# Nanobody replacements against a Desulfonatronum nucleotidyltransferase family protein

Target sequence: MIEATTIDPATMQRYRETAKRRFDALARQRDERRTKAWEVAHAAGELLRRRFHARMVWVFGSLLQDGLFHDHSDVDVAALGLRQEDILKAVAAVTSLDSDISVDLVIFEDAPKSLRQIIQAEGRPV

Starting nanobody (numbered sequentially, not by an antibody scheme): QVQLVESGGGLVQAGGSLRLSCAASGSILSNRPVGWYRQAPGKQRELVAAILPFDVTYYADSVKGRFTLSRDNAKNTVYLQMNSLKPEDTAVYYCNVLGGTDYWGQGTQVTVSS

Co-folded model of the target and the binder:
Amino acid sequence: MIEATTIDPATMQRYRETAKRRFDALARQRDERRTKAWEVAHAAGELLRRRFHARMVWVFGSLLQDGLFHDHSDVDVAALGLRQEDILKAVAAVTSLDSDISVDLVIFEDAPKSLRQIIQAEGRPV
Amino acid sequence: QVQLVESGGGLVQAGGSLRLSCAASGSILSNRPVGWYRQAPGKQRELVAAILPFDVTYYADSVKGRFTLSRDNAKNTVYLQMNSLKPEDTAVYYCNVLGGTDYWGQGTQVTVSS
């Protein structure tokens, strides 16, 4: 049986180096997207508080958890204290902040009780 | 990717009703937020109604009480029921996933005559 001589050690080492470079590049890309997602989240918080007078804005969900925010993740934002007449305008404004990073706005008062509890316990004010 | 196609527009007398449909060429997930926009000639596109996760709905003041959003997950379709239509509702109506693609369909024309 020709096992060790099928692929020489130098060729195998190049495969390992290529795989590491691809892994490292993907990790950097994910980290860059996560950084941009936080920038969008902060912009959403500022917009909701200053333009729409929200009393509290939180980020919650996968952006707060290491390794759970990926290329298809939305930025989850909850807002407390939006006036009813402003809700649709606020939704339109935050969903227009970035063409790549999607913001999913939750109106805190209208959220299910279990989600409100999670946001209050684990959410990050912005 | 989600692609949404609008239908159900037409010509109607003031006070009449129309039901618009927003169907996906892909799939609409049950919790994906969907918005209806309209654009009248010479005006900017405006969001007039949205259905958010858990089927919570919100409306612009100009249409509140007259327009109703609903979702039929079995048909992968979102509907906009428009009642008590007024000439100022005349516009091309578009649907889109909120925070989704930059792609806008052809829309569906709604014309309300007096």

All structures and binding outcomes described here came from computational prediction, not from measurement.

## Ala50Leu and Pro53Tyr

In the binder's CDR2, Ala50 grazed the target's Leu88, and Pro53 grazed its Asp104. The double mutant was predicted to bind worse than the starting design and was dropped. Leu50 packed against Leu88 and Val91 of a target helix, while Tyr53 lay against Asp104 and hydrogen-bonded to it. These added contacts did not explain the loss, and neither replacement could be blamed alone.

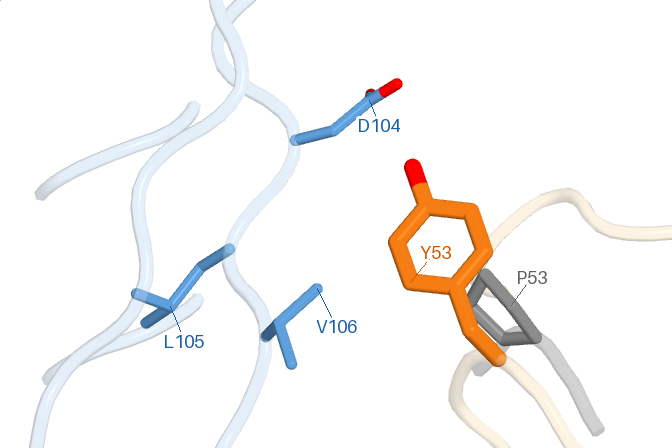
Pro53Tyr beside target Asp104, Leu105 and Val106, with the old side chain in gray, the new one in orange and target residues in blue. These views use one predicted model apiece and draw its polar contacts as dashes; the text counts only contacts that most of the models share.

## Pro53Arg

Here only Pro53, with its faint contact to target Asp104, was replaced. The mutant was a better predicted binder and became the best design so far. Arg53 formed salt bridges with Asp76 and Asp104 on the target's strands. Its long, positively charged side chain probably suited an acidic patch that proline could not engage.

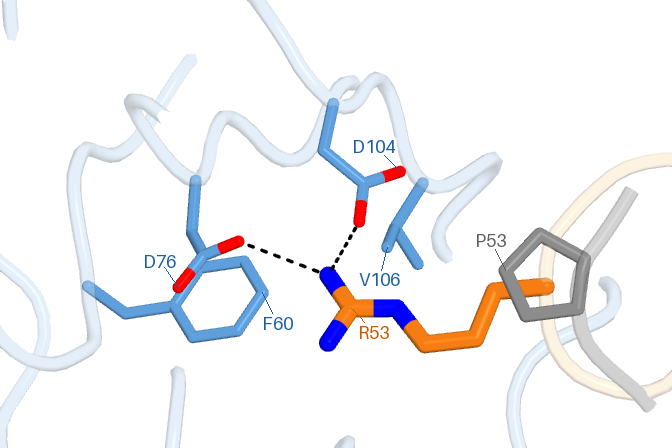
Pro53Arg with target Phe60, Asp76, Asp104 and Val106.

## Arg53Ile and Val56Arg

Arg53 had been paired with the target's Asp76 and Asp104, and Val56, also in CDR2, had rested on its Asp110. Replacing both gave a predicted loss, so both were retained. Ile53 packed on target Val106, and Arg56 lay against Asp110 and hydrogen-bonded to its backbone. The missing salt bridges were a likely cause, though the two effects were not separated.

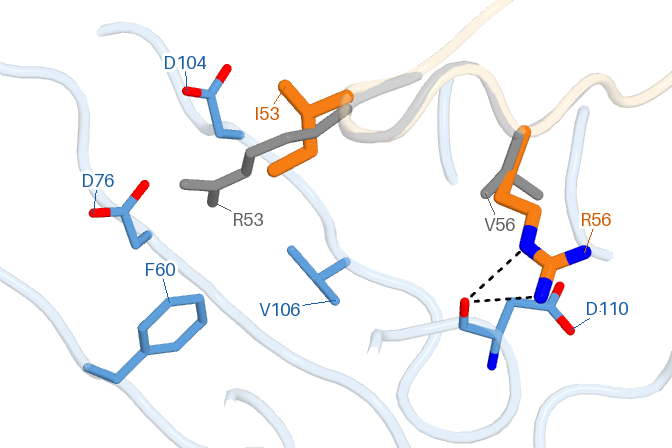
Arg53Ile and Val56Arg with target Asp76, Asp104, Val106 and Asp110.

## Tyr59Phe

Tyr59, at the end of CDR2, only brushed target Leu88. Predicted binding was essentially unchanged, and the tyrosine stayed. Phe59 made the same marginal contact, suggesting that the hydroxyl mattered little to the interface.

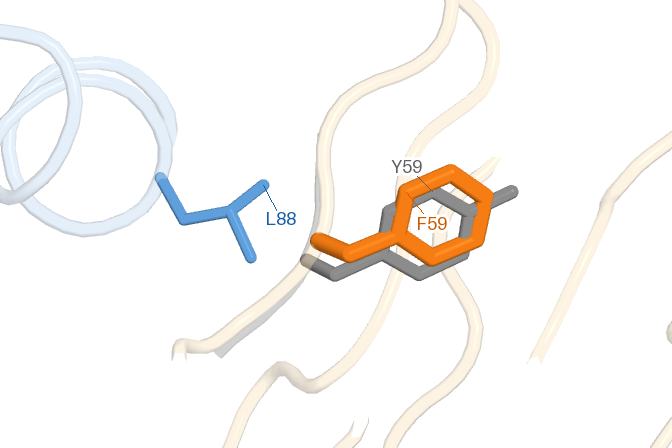
Tyr59Phe near target Leu88.

## Ala50Tyr

A large aromatic residue replaced Ala50, which had lightly touched target Leu88. This mutant was predicted to bind far worse than the best design so far and was discarded. It could not be placed reliably on the target, possibly because the ring did not fit against the helix.

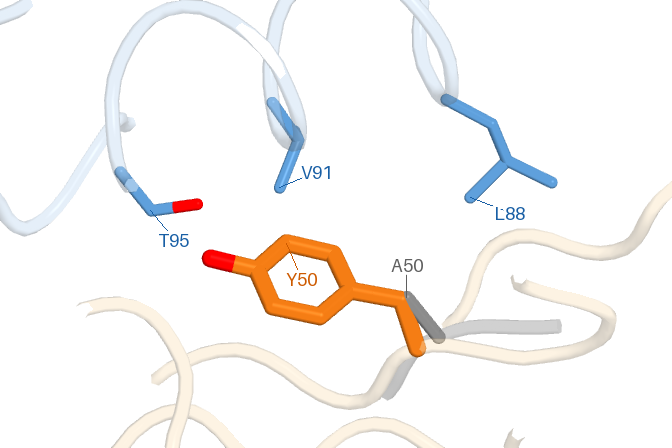
Ala50Tyr with target Leu88, Val91 and Thr95.

## Leu52His and Leu98Val

Leu52 in CDR2 had packed on target Val91, and Leu98 in CDR3 on Thr95 of the same helix. The pair produced a large predicted loss and was not kept. No dependable binding geometry emerged. A polar histidine may have suited Val91 poorly, or the shorter valine may have fallen short of the helix.

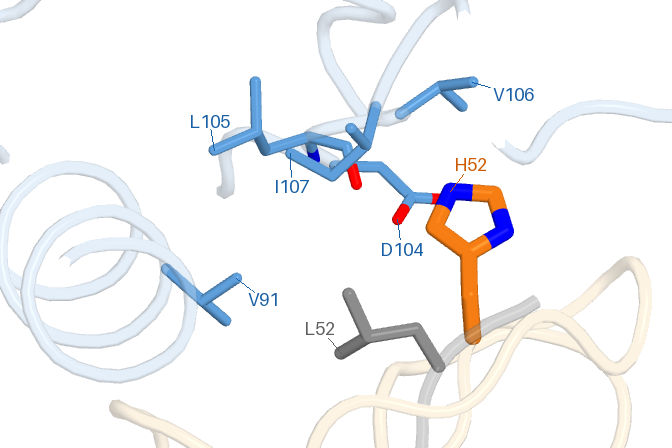
Leu52His with target Val91 and the stretch from Asp104 to Ile107.

## Arg53Gly

This replacement removed the side chain that bridged target Asp76 and Asp104. The mutant was a poorer predicted binder, and arginine remained. Gly53 had no persistent target contact, which supported the idea that the earlier gain came from adding arginine and not simply from removing proline.

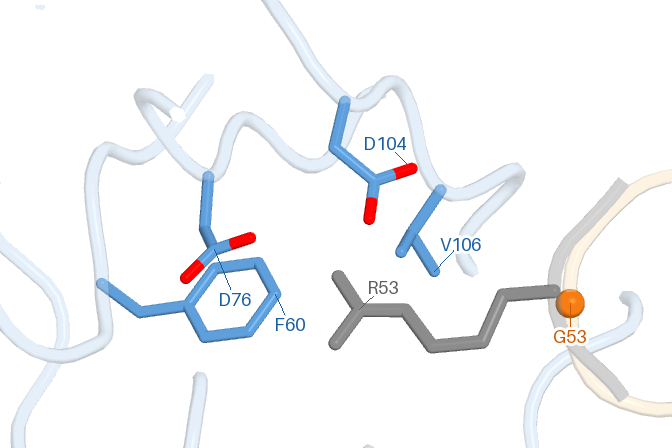
Arg53Gly with target Phe60, Asp76, Asp104 and Val106.

## Ala50Arg

Ala50, at the edge of contact with target Leu88, was exchanged for a long, charged residue. Predicted binding was much worse, and the mutant was set aside. Its position on the target was uncertain. As with tyrosine, bulk was a plausible problem, perhaps compounded by a charge next to a hydrophobic surface.

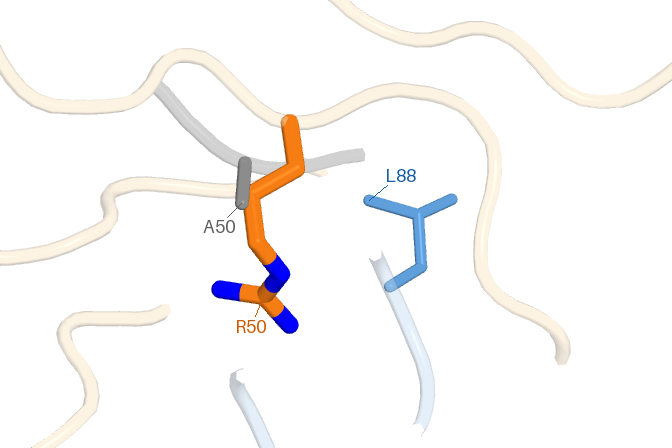
Ala50Arg beside target Leu88.

## Gly99Tyr

Gly99 in CDR3 had hydrogen-bonded through its backbone to target Ser102. The mutant was predicted to bind about as well as the best design so far and was not adopted. Tyr99 hydrogen-bonded to target Asp74 and packed on Ser102 and Asp104. There was evidently room for a ring, but its contacts may only have offset the lost backbone bond.

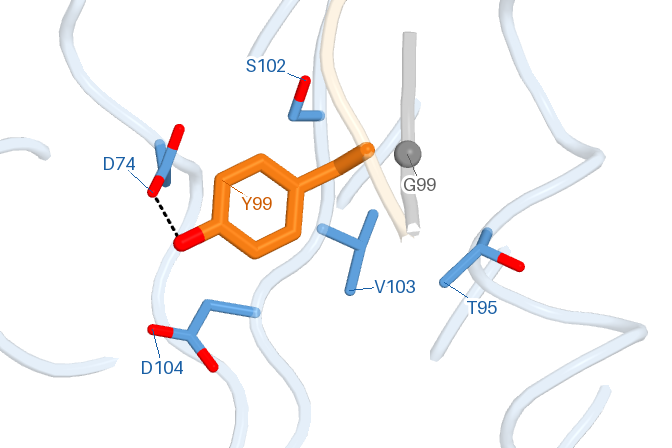
Gly99Tyr with target Asp74, Ser102 and Asp104.

## Leu98Met

The binder's Leu98 had rested on target Thr95. Methionine made no clear difference to predicted binding, so leucine stayed. Met98 packed on target Val91 instead, apparently trading one contact along the helix for a comparable one.

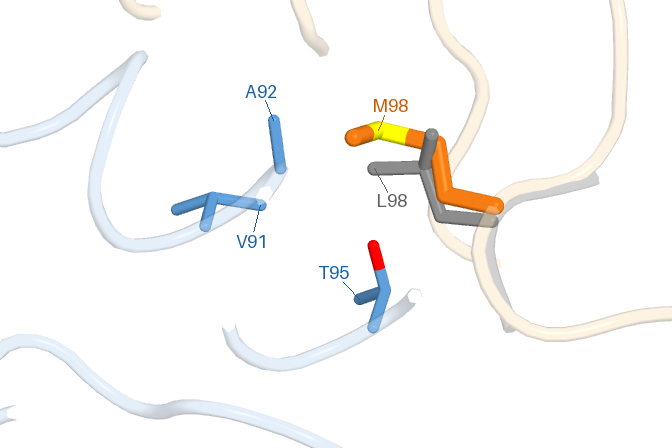
Leu98Met with target Val91, Ala92 and Thr95.

## Arg53Phe

An uncharged ring took the place of Arg53, the partner of target Asp76 and Asp104. The result was a predicted loss, and the replacement was rejected. Phe53 packed on Asp104 but could not form salt bridges. Together with the glycine mutant, this suggested that charge counted for more here than filling space.

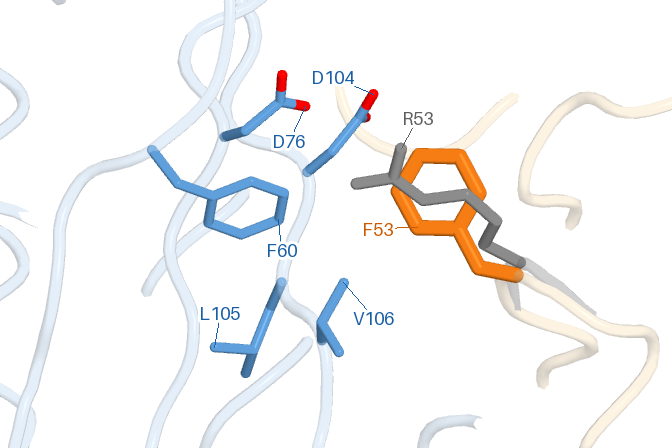
Arg53Phe with target Phe60, Asp76, Asp104 and Val106.

## Leu52Tyr

Leu52, which lay against target Val91, was replaced on its own. The mutant was a far poorer predicted binder and was dropped. It had no trustworthy placement on the target. Both tyrosine and the earlier histidine put a rigid ring with a polar group here, so the site probably preferred an aliphatic side chain.

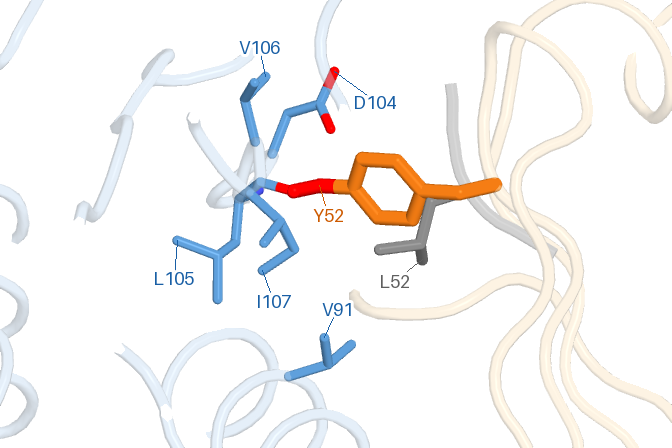
Leu52Tyr with target Val91 and the stretch from Asp104 to Ile107.

## Gly99Asp and Thr101Arg

In CDR3, Gly99 had a backbone hydrogen bond to target Ser102, while Thr101 had no lasting target contact. This mutant was predicted to bind better and became the best design so far, carrying both replacements alongside Arg53. Asp99 kept the backbone bond, and Arg101 just reached the target's loop residues Ser99 and Asp100. A positive charge near Asp100 may have helped, but the contact was faint and neither replacement was tested alone.

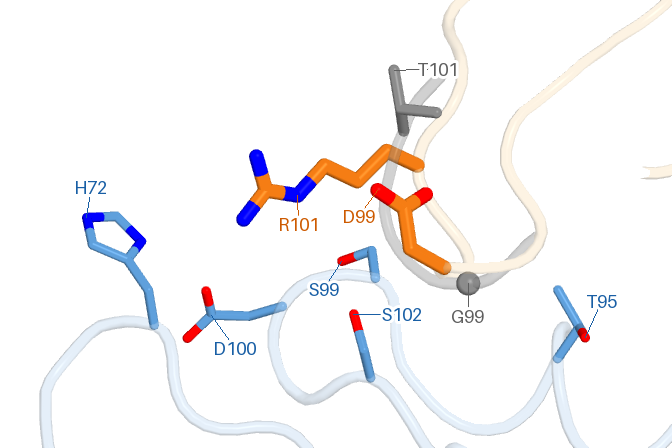
Gly99Asp and Thr101Arg with target His72, Ser99, Asp100 and Ser102.

## Asp102Asn

The binder's Asp102, in CDR3, had no consistent contact with the target. Removing its charge left predicted binding much the same, and aspartate was retained. Asn102 likewise found no partner, which probably explained the indifference.

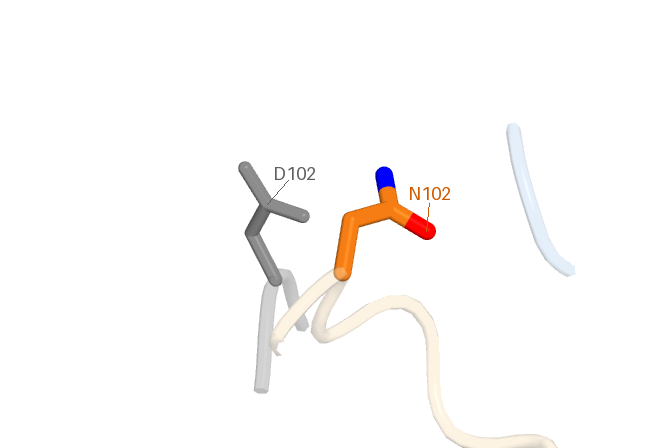
Asp102Asn, with no target residue close enough to be drawn.

## Val56Ser

Binder Val56 had packed against target Asp110. The mutant showed neither a clear predicted gain nor a loss and was not carried forward. Ser56 hydrogen-bonded to Asp110. Nearby, binder Phe54 gained contact with target Ala111, while binder Tyr58 lost its packing on target Ile107. These changes may have cancelled out.

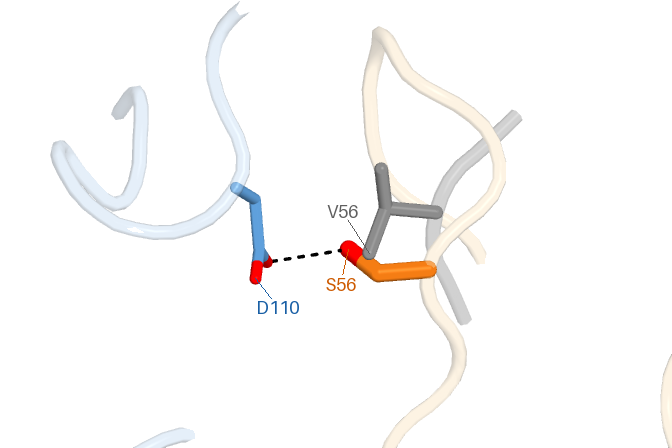
Val56Ser beside target Asp110.

## Pro33Tyr

Pro33 in CDR1 had only skimmed target Asp104. Tyrosine brought a predicted gain, making this mutant the best design so far. Tyr33 packed on target Val91 and Thr95, probably covering helix surface that proline could not reach. Other contacts adjusted too: binder Phe54 reached target Ala111, binder Leu98 packed on target Ser102, and binder Asp99 exchanged its backbone bond to Ser102 for a hydrogen bond to target His72.

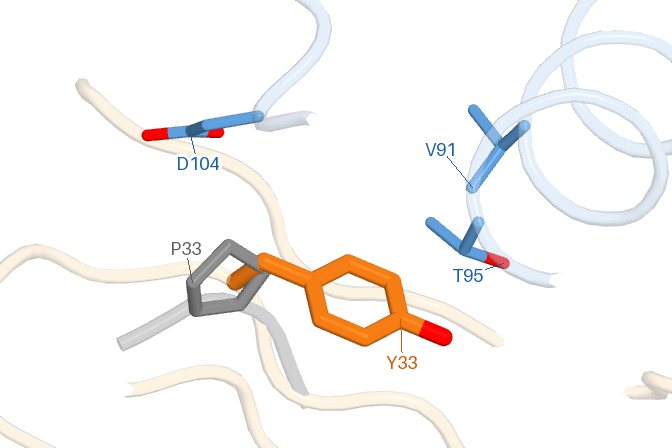
Pro33Tyr with target Val91, Thr95 and Asp104.

## Val56Ala and Leu98Arg

Binder Val56 had lain against target Asp110, and binder Leu98 now sat on target Ser102. The double mutant was predicted to bind much worse and was discarded. Ala56 still touched Asp110, Arg98 packed on Thr95 and Ser102, and binder Leu52 gained contact with target Ile107. However, binder Tyr33 lost Thr95 and binder Asp99 lost His72. Since serine had been tolerated at position 56, Arg98 disturbing its neighbors was the likelier cause, though it was not isolated.

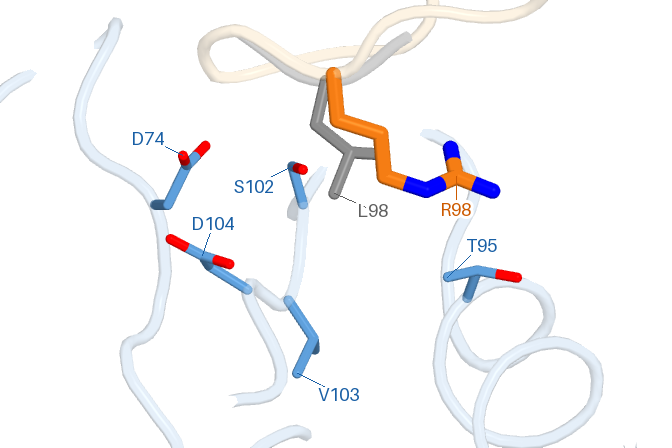
Leu98Arg with target Asp74, Thr95, Ser102 and Asp104.

## Tyr33Leu and Arg53Thr

Binder Tyr33 had covered target Val91 and Thr95, while Arg53 had bridged Asp76 and Asp104. Replacing both caused a large predicted loss, and neither replacement was kept. The mutant had no reliable bound arrangement, plausibly because the aromatic packing and the salt bridges were removed at once.

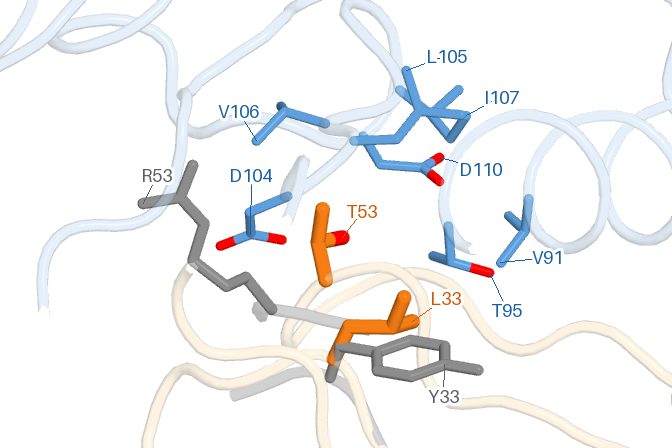
Tyr33Leu and Arg53Thr laid onto the earlier design's pose, with target Val91, Thr95, Asp104 and Val106.

## Ala50Val

Ala50, still barely in contact with target Leu88, was replaced with a modestly larger, branched residue. The mutant was a much poorer predicted binder, so alanine stayed. Val50 packed on Leu88, but the binder shifted. Its Tyr33 left Val91 and Thr95 for target Asp104 and Leu105, and its framework Leu47 lost Val91. Even a little extra bulk here seemed to dislodge the binder from the helix.

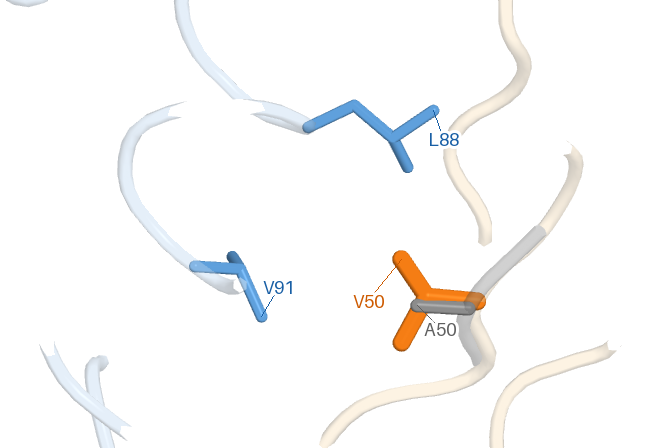
Ala50Val with target Leu88 and Val91.

## The final design

The best design overall carried Pro33Tyr, Pro53Arg, Gly99Asp and Thr101Arg. It was predicted to bind far better than the starting nanobody, with a confidently modelled interface.

Final sequence: QVQLVESGGGLVQAGGSLRLSCAASGSILSNRYVGWYRQAPGKQRELVAAILRFDVTYYADSVKGRFTLSRDNAKNTVYLQMNSLKPEDTAVYYCNVLDGRDYWGQGTQVTVSS

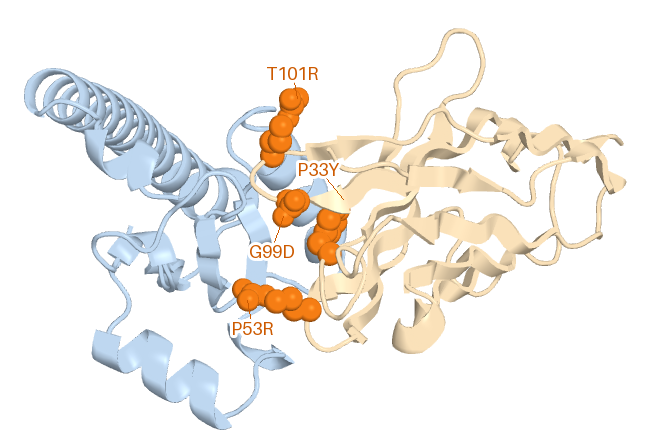
The final complex, with the target in pale blue, the binder in pale orange and side chains that differ from the start as orange spheres.

## What this target wants from a binder

The predictions favored hydrophobic cover for the target helix bearing Ile87, Leu88, Val91, Ala92 and Thr95, supplied by binder Tyr33, Leu47, Leu52 and Tyr58. Tyr58 also packed on target Ile107 and hydrogen-bonded to Asp110, while binder Phe54 lay on target Ala111, Pro112 and Leu115. Leu47, Phe54 and Tyr58 were never varied.

The target's acidic residues were matched by arginines in the final model: binder Arg53 with Asp76 and Asp104, Arg32 with Asp74, and Arg101 with Asp100. Arg53 had the strongest support, and Arg101 was only tested together with Asp99. CDR3 added hydrogen bonds, from Asp99 to target His72 and from the Gly100 backbone to target Arg33, His72, Asp74 and Ser102.

The predictions disfavored every larger residue tried in place of binder Ala50, rings in place of Leu52, uncharged residues in place of Arg53 and, less certainly, arginine at position 98. Ser56, Phe59, Met98, Tyr99 and Asn102 were tolerated in the binder but offered no predicted gain.